Designing a nanobody against a peptidase A2 domain-containing protein

The target, a peptidase A2 domain-containing protein from the Patescibacteria group: MKFPYLKQPNLLNPQQPWISRPIIPIRISHKNNSLNISALIDSGADFCLFHSEIGRRLDIEIEKGKTLKFFGIEGSPINAHLHLVKIQVIDIDHSVTIPIAFTESPGVVAILGQLGFFDNFRIKFEKDRNIIEVTPVKRK

The starting nanobody, numbered sequentially rather than by an antibody scheme: EVQLVESGGGVVQPGGSLRLSCVASRILSRLSWRAWYRQTPGNQRDWLATITNSGATGYADSVKGRFTVSRDNAKNTVYLQMNSLRPEDTALYYCRDTLFHYWGQGTLVTVSS

Co-folded model of the target and the binder:
């Protein structure tokens, strides 16, 4: 399935007021609740990391998940709680249950990382063509 | 659940101005920004402008200098001021939440003499 890159304001460079990011639409589900969100594909992230507000909208009891600590690029600690969440990339008839770490860190929105997401999907980045190709993979 | 409602579309002559509004039905997440798109029949939706929670803005080259996005947080409302309108600006205009994957119904803008 092919998705366009998403344009966002470039806050660091006023000479180029927008930037294209590999953000795709996903449906996330927990029990009987679901939510459609836009999430960044980040091959440099070890985990899928979402802001806890997203988890609360799914009625996830965030604090009951396994506590994890990450370190950001600048070395600041990020505390998170791990939960299993079902995800479906919109327009792909394939759902997987993956671990998602939820955090209150204000710099985090929704990031799809190596563990869980890249374990289940092949990603082809064609930025020059404005295409992200997402293909579910079978694992043994 | 958040609903987004666009309004302010209409018929205007070339060179004219319109102000579009996008009202959110509930308190918005601080995680999400608001964006304007437009669509003509048979084409993909084109990104026009985005405004962040702090008021920083970005524009597509095709509208830079003619369109201005702004916000009124007390009213949960984002605006698109469209000046120097051209016939090629005729489209259905959409407001979108950048985190939650929702589209409004759109508001029609027709630029014709």
């Amino acid at each position: 399935m092919k998705f366009p890159y998403l344009k966002q304001p470039n806050l660091l460079n006023p000479q180029q007021p927008w930037i294209s990011r590999p953000i795709i639409p996903i449906r996330i589900s927990h029990k009987n609740n679901s939510l459609n969100i836009s999430a960044l594909i980040d091959s440099g992230a070890d985990f899928c990391l979402f802001h806890s507000e997203i988890g609360r909208r799914l009625d996830i009891e965030i604090e009951k998940g396994k506590t994890l600590k990450f370190f950001g690029i600048e070395g600041s600690p990020i505390n998170a709680h791990l939960h299993l969440v079902k995800i479906q990339v919109i327009d792909i008839d394939h759902s997987v249950t993956i671990p998602i770490a939820f955090t209150e860190s204000p710099g985090v929105v929704a990031i799809l990382g190596q563990l869980g997401f890249f374990d289940n999907f092949r990603i082809k980045f064609e930025k020059d063509r404005n295409i992200i190709e997402v293909t579910p993979v079978k694992r043994k | 659940e958040v609903q987004l409602v666009e309004s302010g579309g209409g018929v205007v002559q070339p060179g004219g101005s319109l102000r579009l509004s996008c009202v959110a039905s509930r308190i918005l997440s601080r995680l999400s920004w608001r964006a304007w798109y437009r669509q003509t029949p048979g084409n993909q939706r084109d990104w026009l402008a985005t405004i962040t929670n702090s008021g920083a803005t970005g524009y597509a080259d095709s509208v830079k200098g003619r369109f201005t996005v702004s916000r009124d947080n007390a009213k949960n409302t984002v605006y698109l001021q469209m000046n120097s309108l051209r016939p090629e600006d005729t489209a259905l205009y959409y407001c979108r939440d950048t985190l939650f994957h929702y589209w409004g119904q759109g508001t029609l803008v027709t630029v014709s003499s």

All structures and binding outcomes here are computer predictions, and none has been measured.

1. The first mutant, L99→T/F100→H, sends computed binding sharply down from the starting design, our initial reference. In the binder's CDR3, L99 packs against target I54 and V109 and forms a backbone hydrogen bond with S38, while F100 lies against target I37 and R57. The mutant has no reliable placement, plausibly because both replacements bring polar groups to a largely hydrophobic patch.

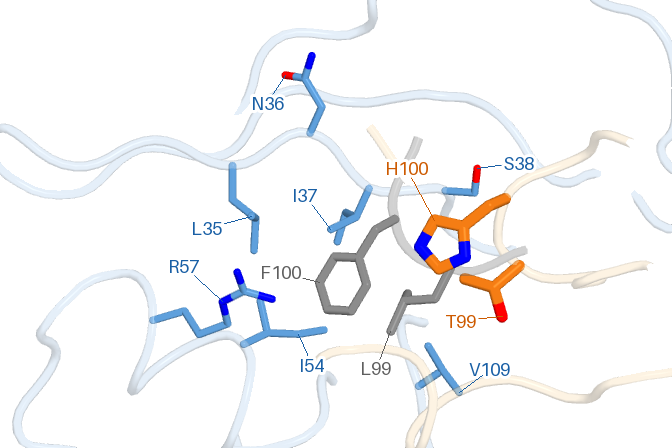
L99→T/F100→H near target I37, S38, I54, R57 and V109, with old side chains gray, new ones orange and target residues blue. The close-ups each come from a single predicted structure, whose polar contacts are dashed; the discussion ignores those that don't recur across predictions.

2. With L99→N/F100→E, the nanobody is expected to be a weaker binder. Glutamate could in principle pair with target R57, but no dependable complex emerges. Losing the leucine and the ring probably costs more packing than a charge pair can repay.

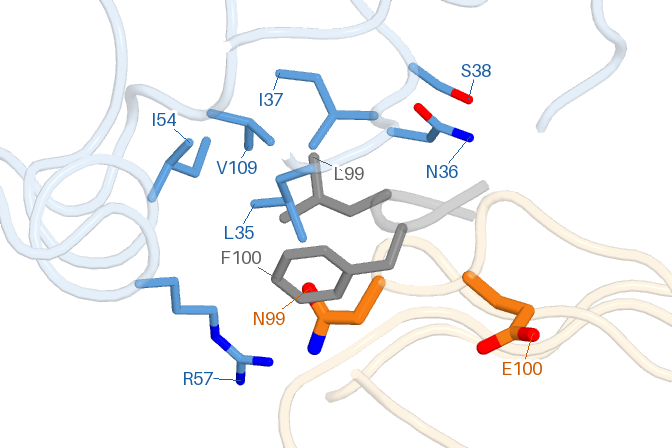
L99→N/F100→E laid onto the reference pose, near target I37, I54, R57 and V109.

3. Computed binding goes down for Y59→F/F100→D. Binder Y59, in CDR2, only grazes target P17 and W18, whereas F100 is seated against I37 and R57. The mutant's position is uncertain. Exchanging that ring for a short acid seems the likelier cause, though the edits are not separated.

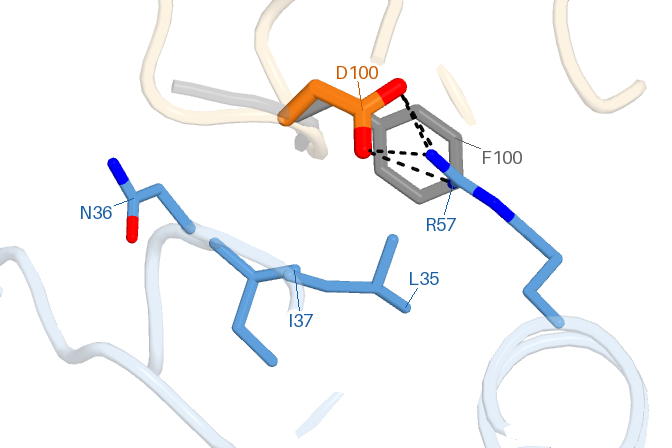
F100→D beside target L35, N36, I37 and R57.

4. S29→K/T50→Q is expected to be a weaker binder. In the reference, CDR1 residue S29 hydrogen-bonds to target E53, and CDR2 residue T50 rests on target P9. Although lysine complements glutamate in charge, no clear binding arrangement appears. Either longer side chain may fit poorly where a compact one sat.

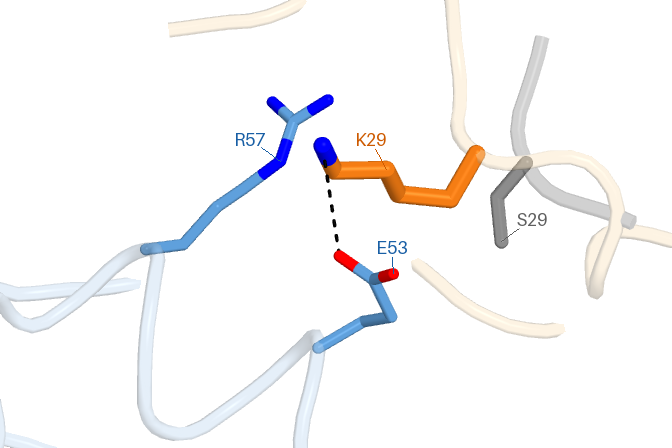
S29→K beside target E53 and R57.

5. On its own, L31→N drives computed binding far down. The CDR1 leucine packs against target H51 and E53, at the edge of a helix, and without it the model cannot settle on a complex. Asparagine is similar in size but polar, suggesting that this spot needs nonpolar surface even beside a charged residue.

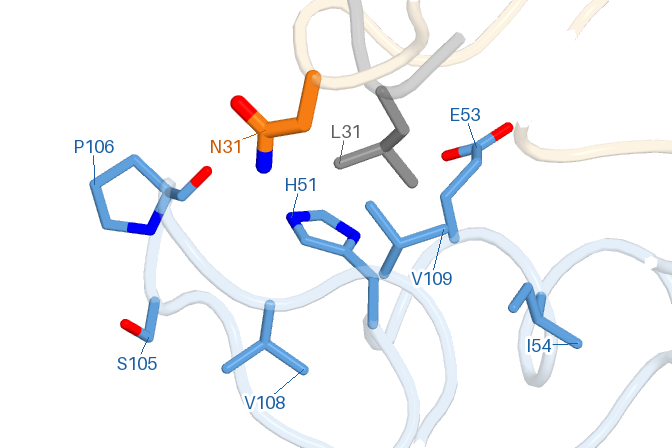
L31→N among target H51, E53, I54 and V109.

6. For Y59→L/L99→F, computed binding goes down. One edit alters the marginal contact with target P17 and W18, and the other puts a ring where leucine meets target I54 and V109. No trustworthy pose results. Phenylalanine is still hydrophobic, so shape may matter at 99, although the edit at 59 could contribute.

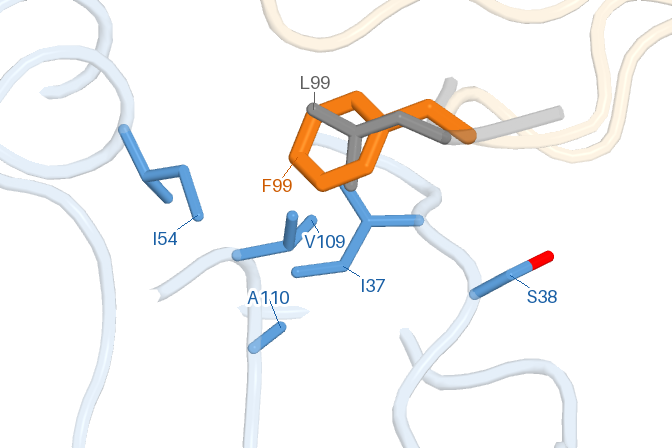
L99→F near target I37, S38, I54 and V109.

7. G58→N alone is expected to make a weaker binder. This CDR2 glycine just brushes target P9 and P17, and the mutant has no well-defined placement. Such faint contacts explain little, but a side chain might crowd the target or strain a backbone shape that glycine permits.

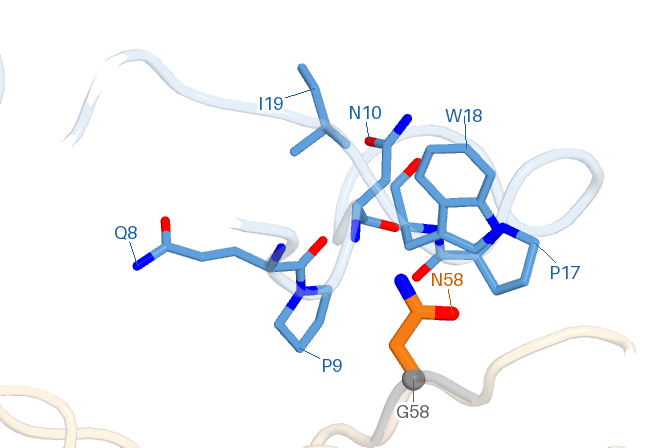
G58→N laid onto the reference pose, near target P9, P17 and W18.

8. Computed binding goes steeply down with L31→K/H101→F. Binder H101, in CDR3, packs on target P25, N36 and I37 and forms a backbone hydrogen bond with N36. The mutant cannot be placed with confidence. Replacing L31, with its packing on target H51 and E53, has already proved costly, so phenylalanine at 101 cannot be judged.

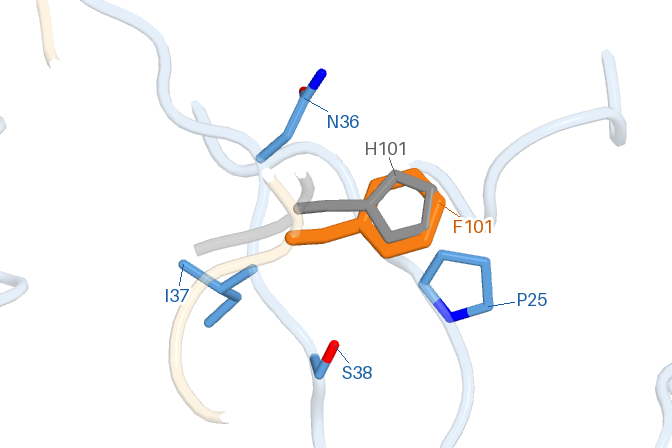
H101→F beside target P25, N36, I37 and S38.

9. The mutant S29→D/L31→G is expected to be a much weaker binder, and its position on the target is unresolved. Glycine removes the side chain that packs against target H51 and E53, while aspartate puts a negative charge where serine hydrogen-bonds to E53. Either could unseat CDR1.

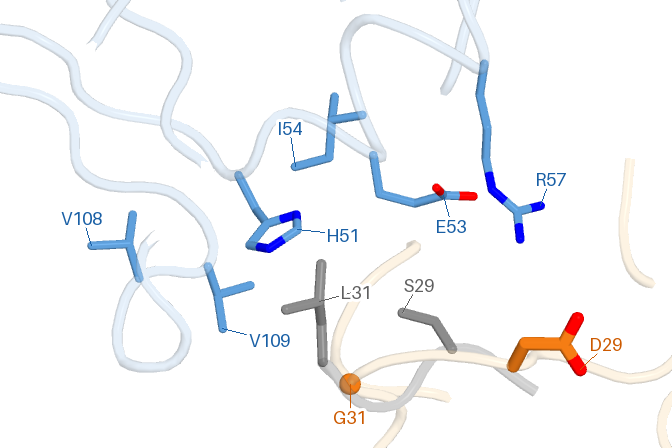
S29→D/L31→G near target H51, E53, I54 and R57.

10. With F100→Y/H101→L, computed binding goes up, and this mutant becomes the reference. Y100 keeps the ring's contacts with target I37 and R57, adds I54 and hydrogen-bonds to E53, presumably through its hydroxyl. L101 retains the histidine's packing and backbone bond and also reaches target S38. Elsewhere, binder W33 gains target L11 and L99 gains I37, while R96 loses its hydrogen bond to S38. Fuller packing may explain the gain, which belongs to the pair.

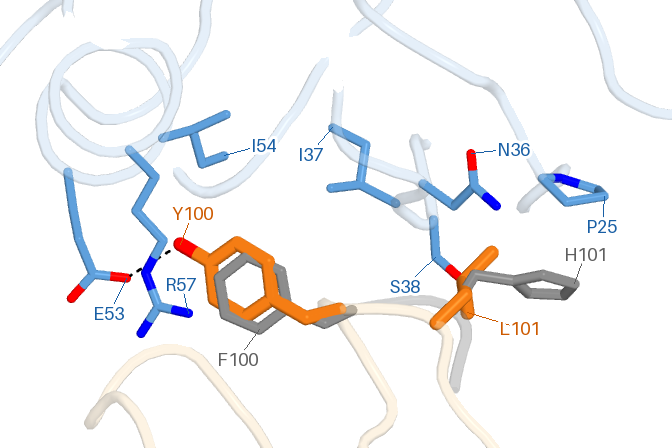
F100→Y/H101→L near target P25, N36, I37, S38, E53, I54 and R57.

11. L31→M/Y100→D takes computed binding far down, leaving no reliable pose. Methionine preserves nonpolar character beside target H51 and E53, but not leucine's branched shape. Aspartate gives up the ring that covers target I37, I54 and R57 and brings negative charge near E53. Both are plausible liabilities.

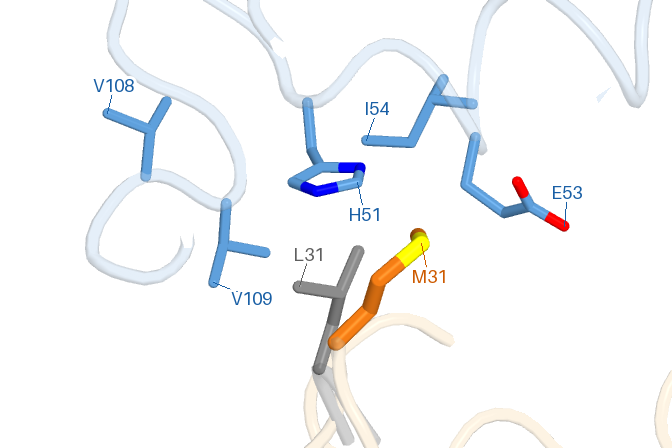
L31→M near target H51, E53, I54 and V109.

12. A much weaker binder is expected from S29→N/T52→E. The edits replace the serine bonded to target E53 and a CDR2 threonine that lightly meets target P9 and L11. The resulting complex is uncertain. An acid may be unwelcome beside those nonpolar residues, but the change at 29 could also be responsible.

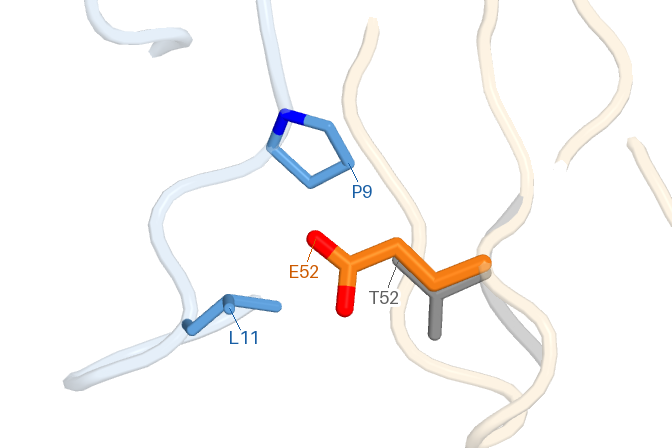
T52→E laid onto the reference pose, beside target P9 and L11.

13. Computed binding goes up with T98→D, which is carried into the reference. This CDR3 residue hydrogen-bonds to target S38 through its backbone both before and after. Binder L99 loses packing on target I37 and I54, and L101 loses its backbone bond to N36. The contacts do not explain the improvement.

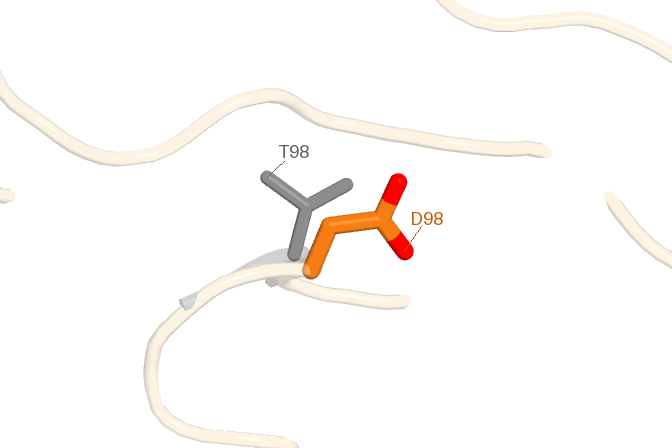
T98→D, with no target residue close enough to be drawn.

14. T50→I/G58→L is expected to be a far weaker binder. I50 packs on target P9 as threonine did, and L58 now presses against P9, P17 and W18. However, binder framework residue W47 loses its contact with target K7. Added bulk may shift this face of the nanobody, so new hydrophobic contacts need not mean a better fit.

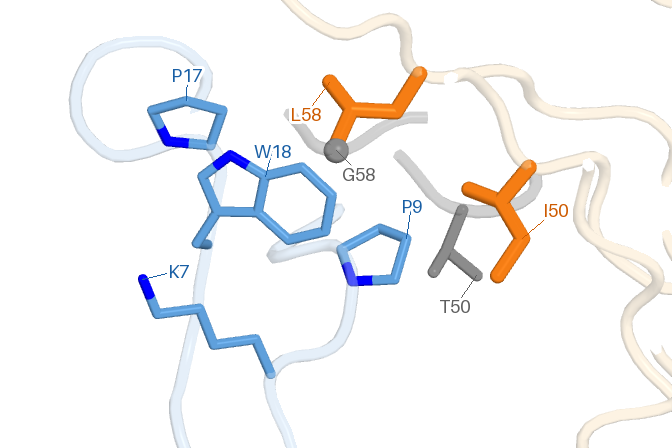
T50→I/G58→L near target K7, P9, P17 and W18.

15. Tested alone, S29→N brings computed binding down. Serine's hydrogen bond to target E53 disappears, and asparagine finds no lasting partner. Binder L31 and Y100 also lose their contacts with E53, and W33 leaves target P9. The small serine appears to help neighboring loops sit against the target.

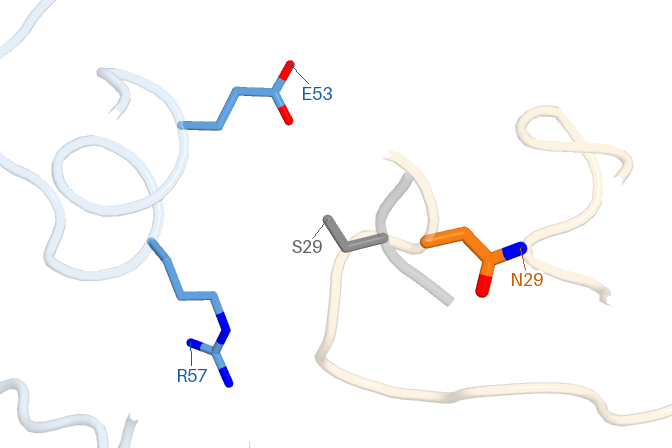
S29→N beside target E53 and R57.

16. The pair T52→I/Y102→F is expected to give a stronger binder and becomes the reference. I52 packs on target P9, as T52 now does in the previous reference, but is wholly nonpolar. In CDR3, Y102 only skims target R57, and F102 makes no consistent contact. Binder W33 trades target P9 and L11 for L6 and I23, Y100 loses I54, and binder R26 comes close to the like-charged target R57. The repacking of W33 may outweigh these costs, though neither edit can be credited alone.

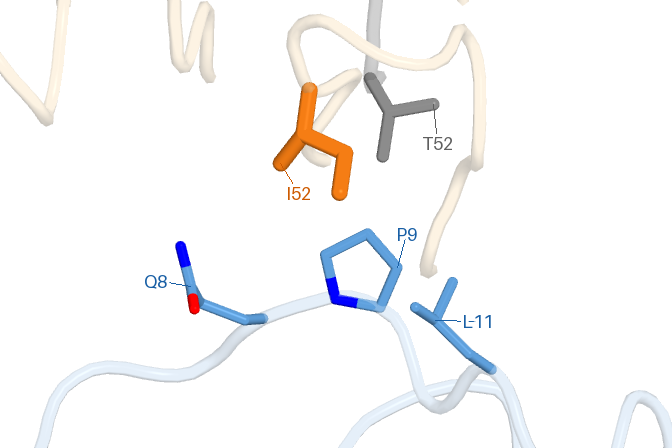
T52→I near target Q8, P9 and L11.

17. Computed binding goes sharply down for G58→F/Y100→W. In the reference, G58 is barely in reach of target P9 and P17, and Y100 packs on L35, I37 and R57. The mutant has no convincing placement. Crowding at 58 would fit the earlier substitutions there, so tryptophan at 100 is not necessarily at fault.

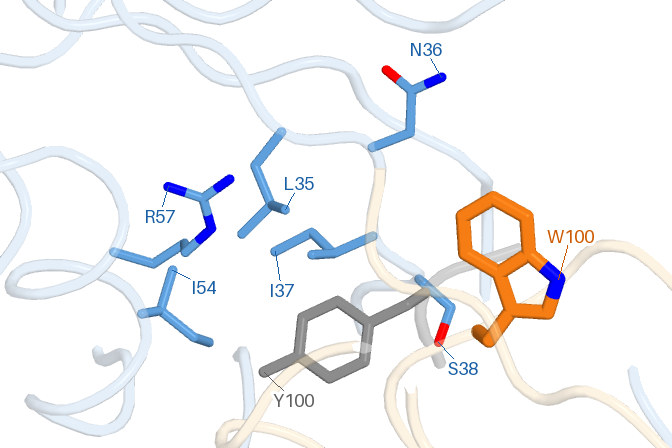
Y100→W near target L35, I37, I54 and R57.

The best design is mutant 16, carrying T52→I/T98→D/F100→Y/H101→L/Y102→F. It is expected to be a much stronger binder than the start, and its interface is modelled with confidence.

Its sequence: EVQLVESGGGVVQPGGSLRLSCVASRILSRLSWRAWYRQTPGNQRDWLATIINSGATGYADSVKGRFTVSRDNAKNTVYLQMNSLRPEDTALYYCRDDLYLFWGQGTLVTVSS

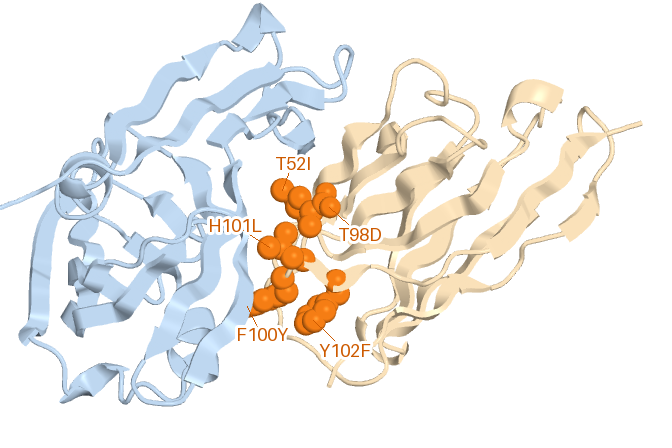
The final complex, with the target pale blue, the binder pale orange and side chains that differ from the start as orange spheres.

For this target, the predictions favor a CDR3 laid along the strand from L35 to S38, with backbone hydrogen bonds from binder positions 98 and 99 to target S38. They favor aspartate at 98, leucine at 99 against target I37 and V109, tyrosine at 100 against L35, I37 and R57, and leucine at 101 against P25, N36 and I37. The preferences at 99 to 101 rest on paired edits.

Around that core, they favor leucine at binder position 31 against target H51, E53 and I54, and serine at 29, although its hydrogen bond is absent from the final model. Binder W33 covers target L6, I23, S38 and V109, and W47 covers K7 and W18, while framework K64 bonds to the backbone of target Q15 and packs on P17. None of these three is varied. Target P9 is best served by threonine at 50 and isoleucine at 52, the latter tested only with F102. The changes to avoid are polar replacements for L31 or L99, acids at 100, larger residues at 29 or 50, and added side chains at G58.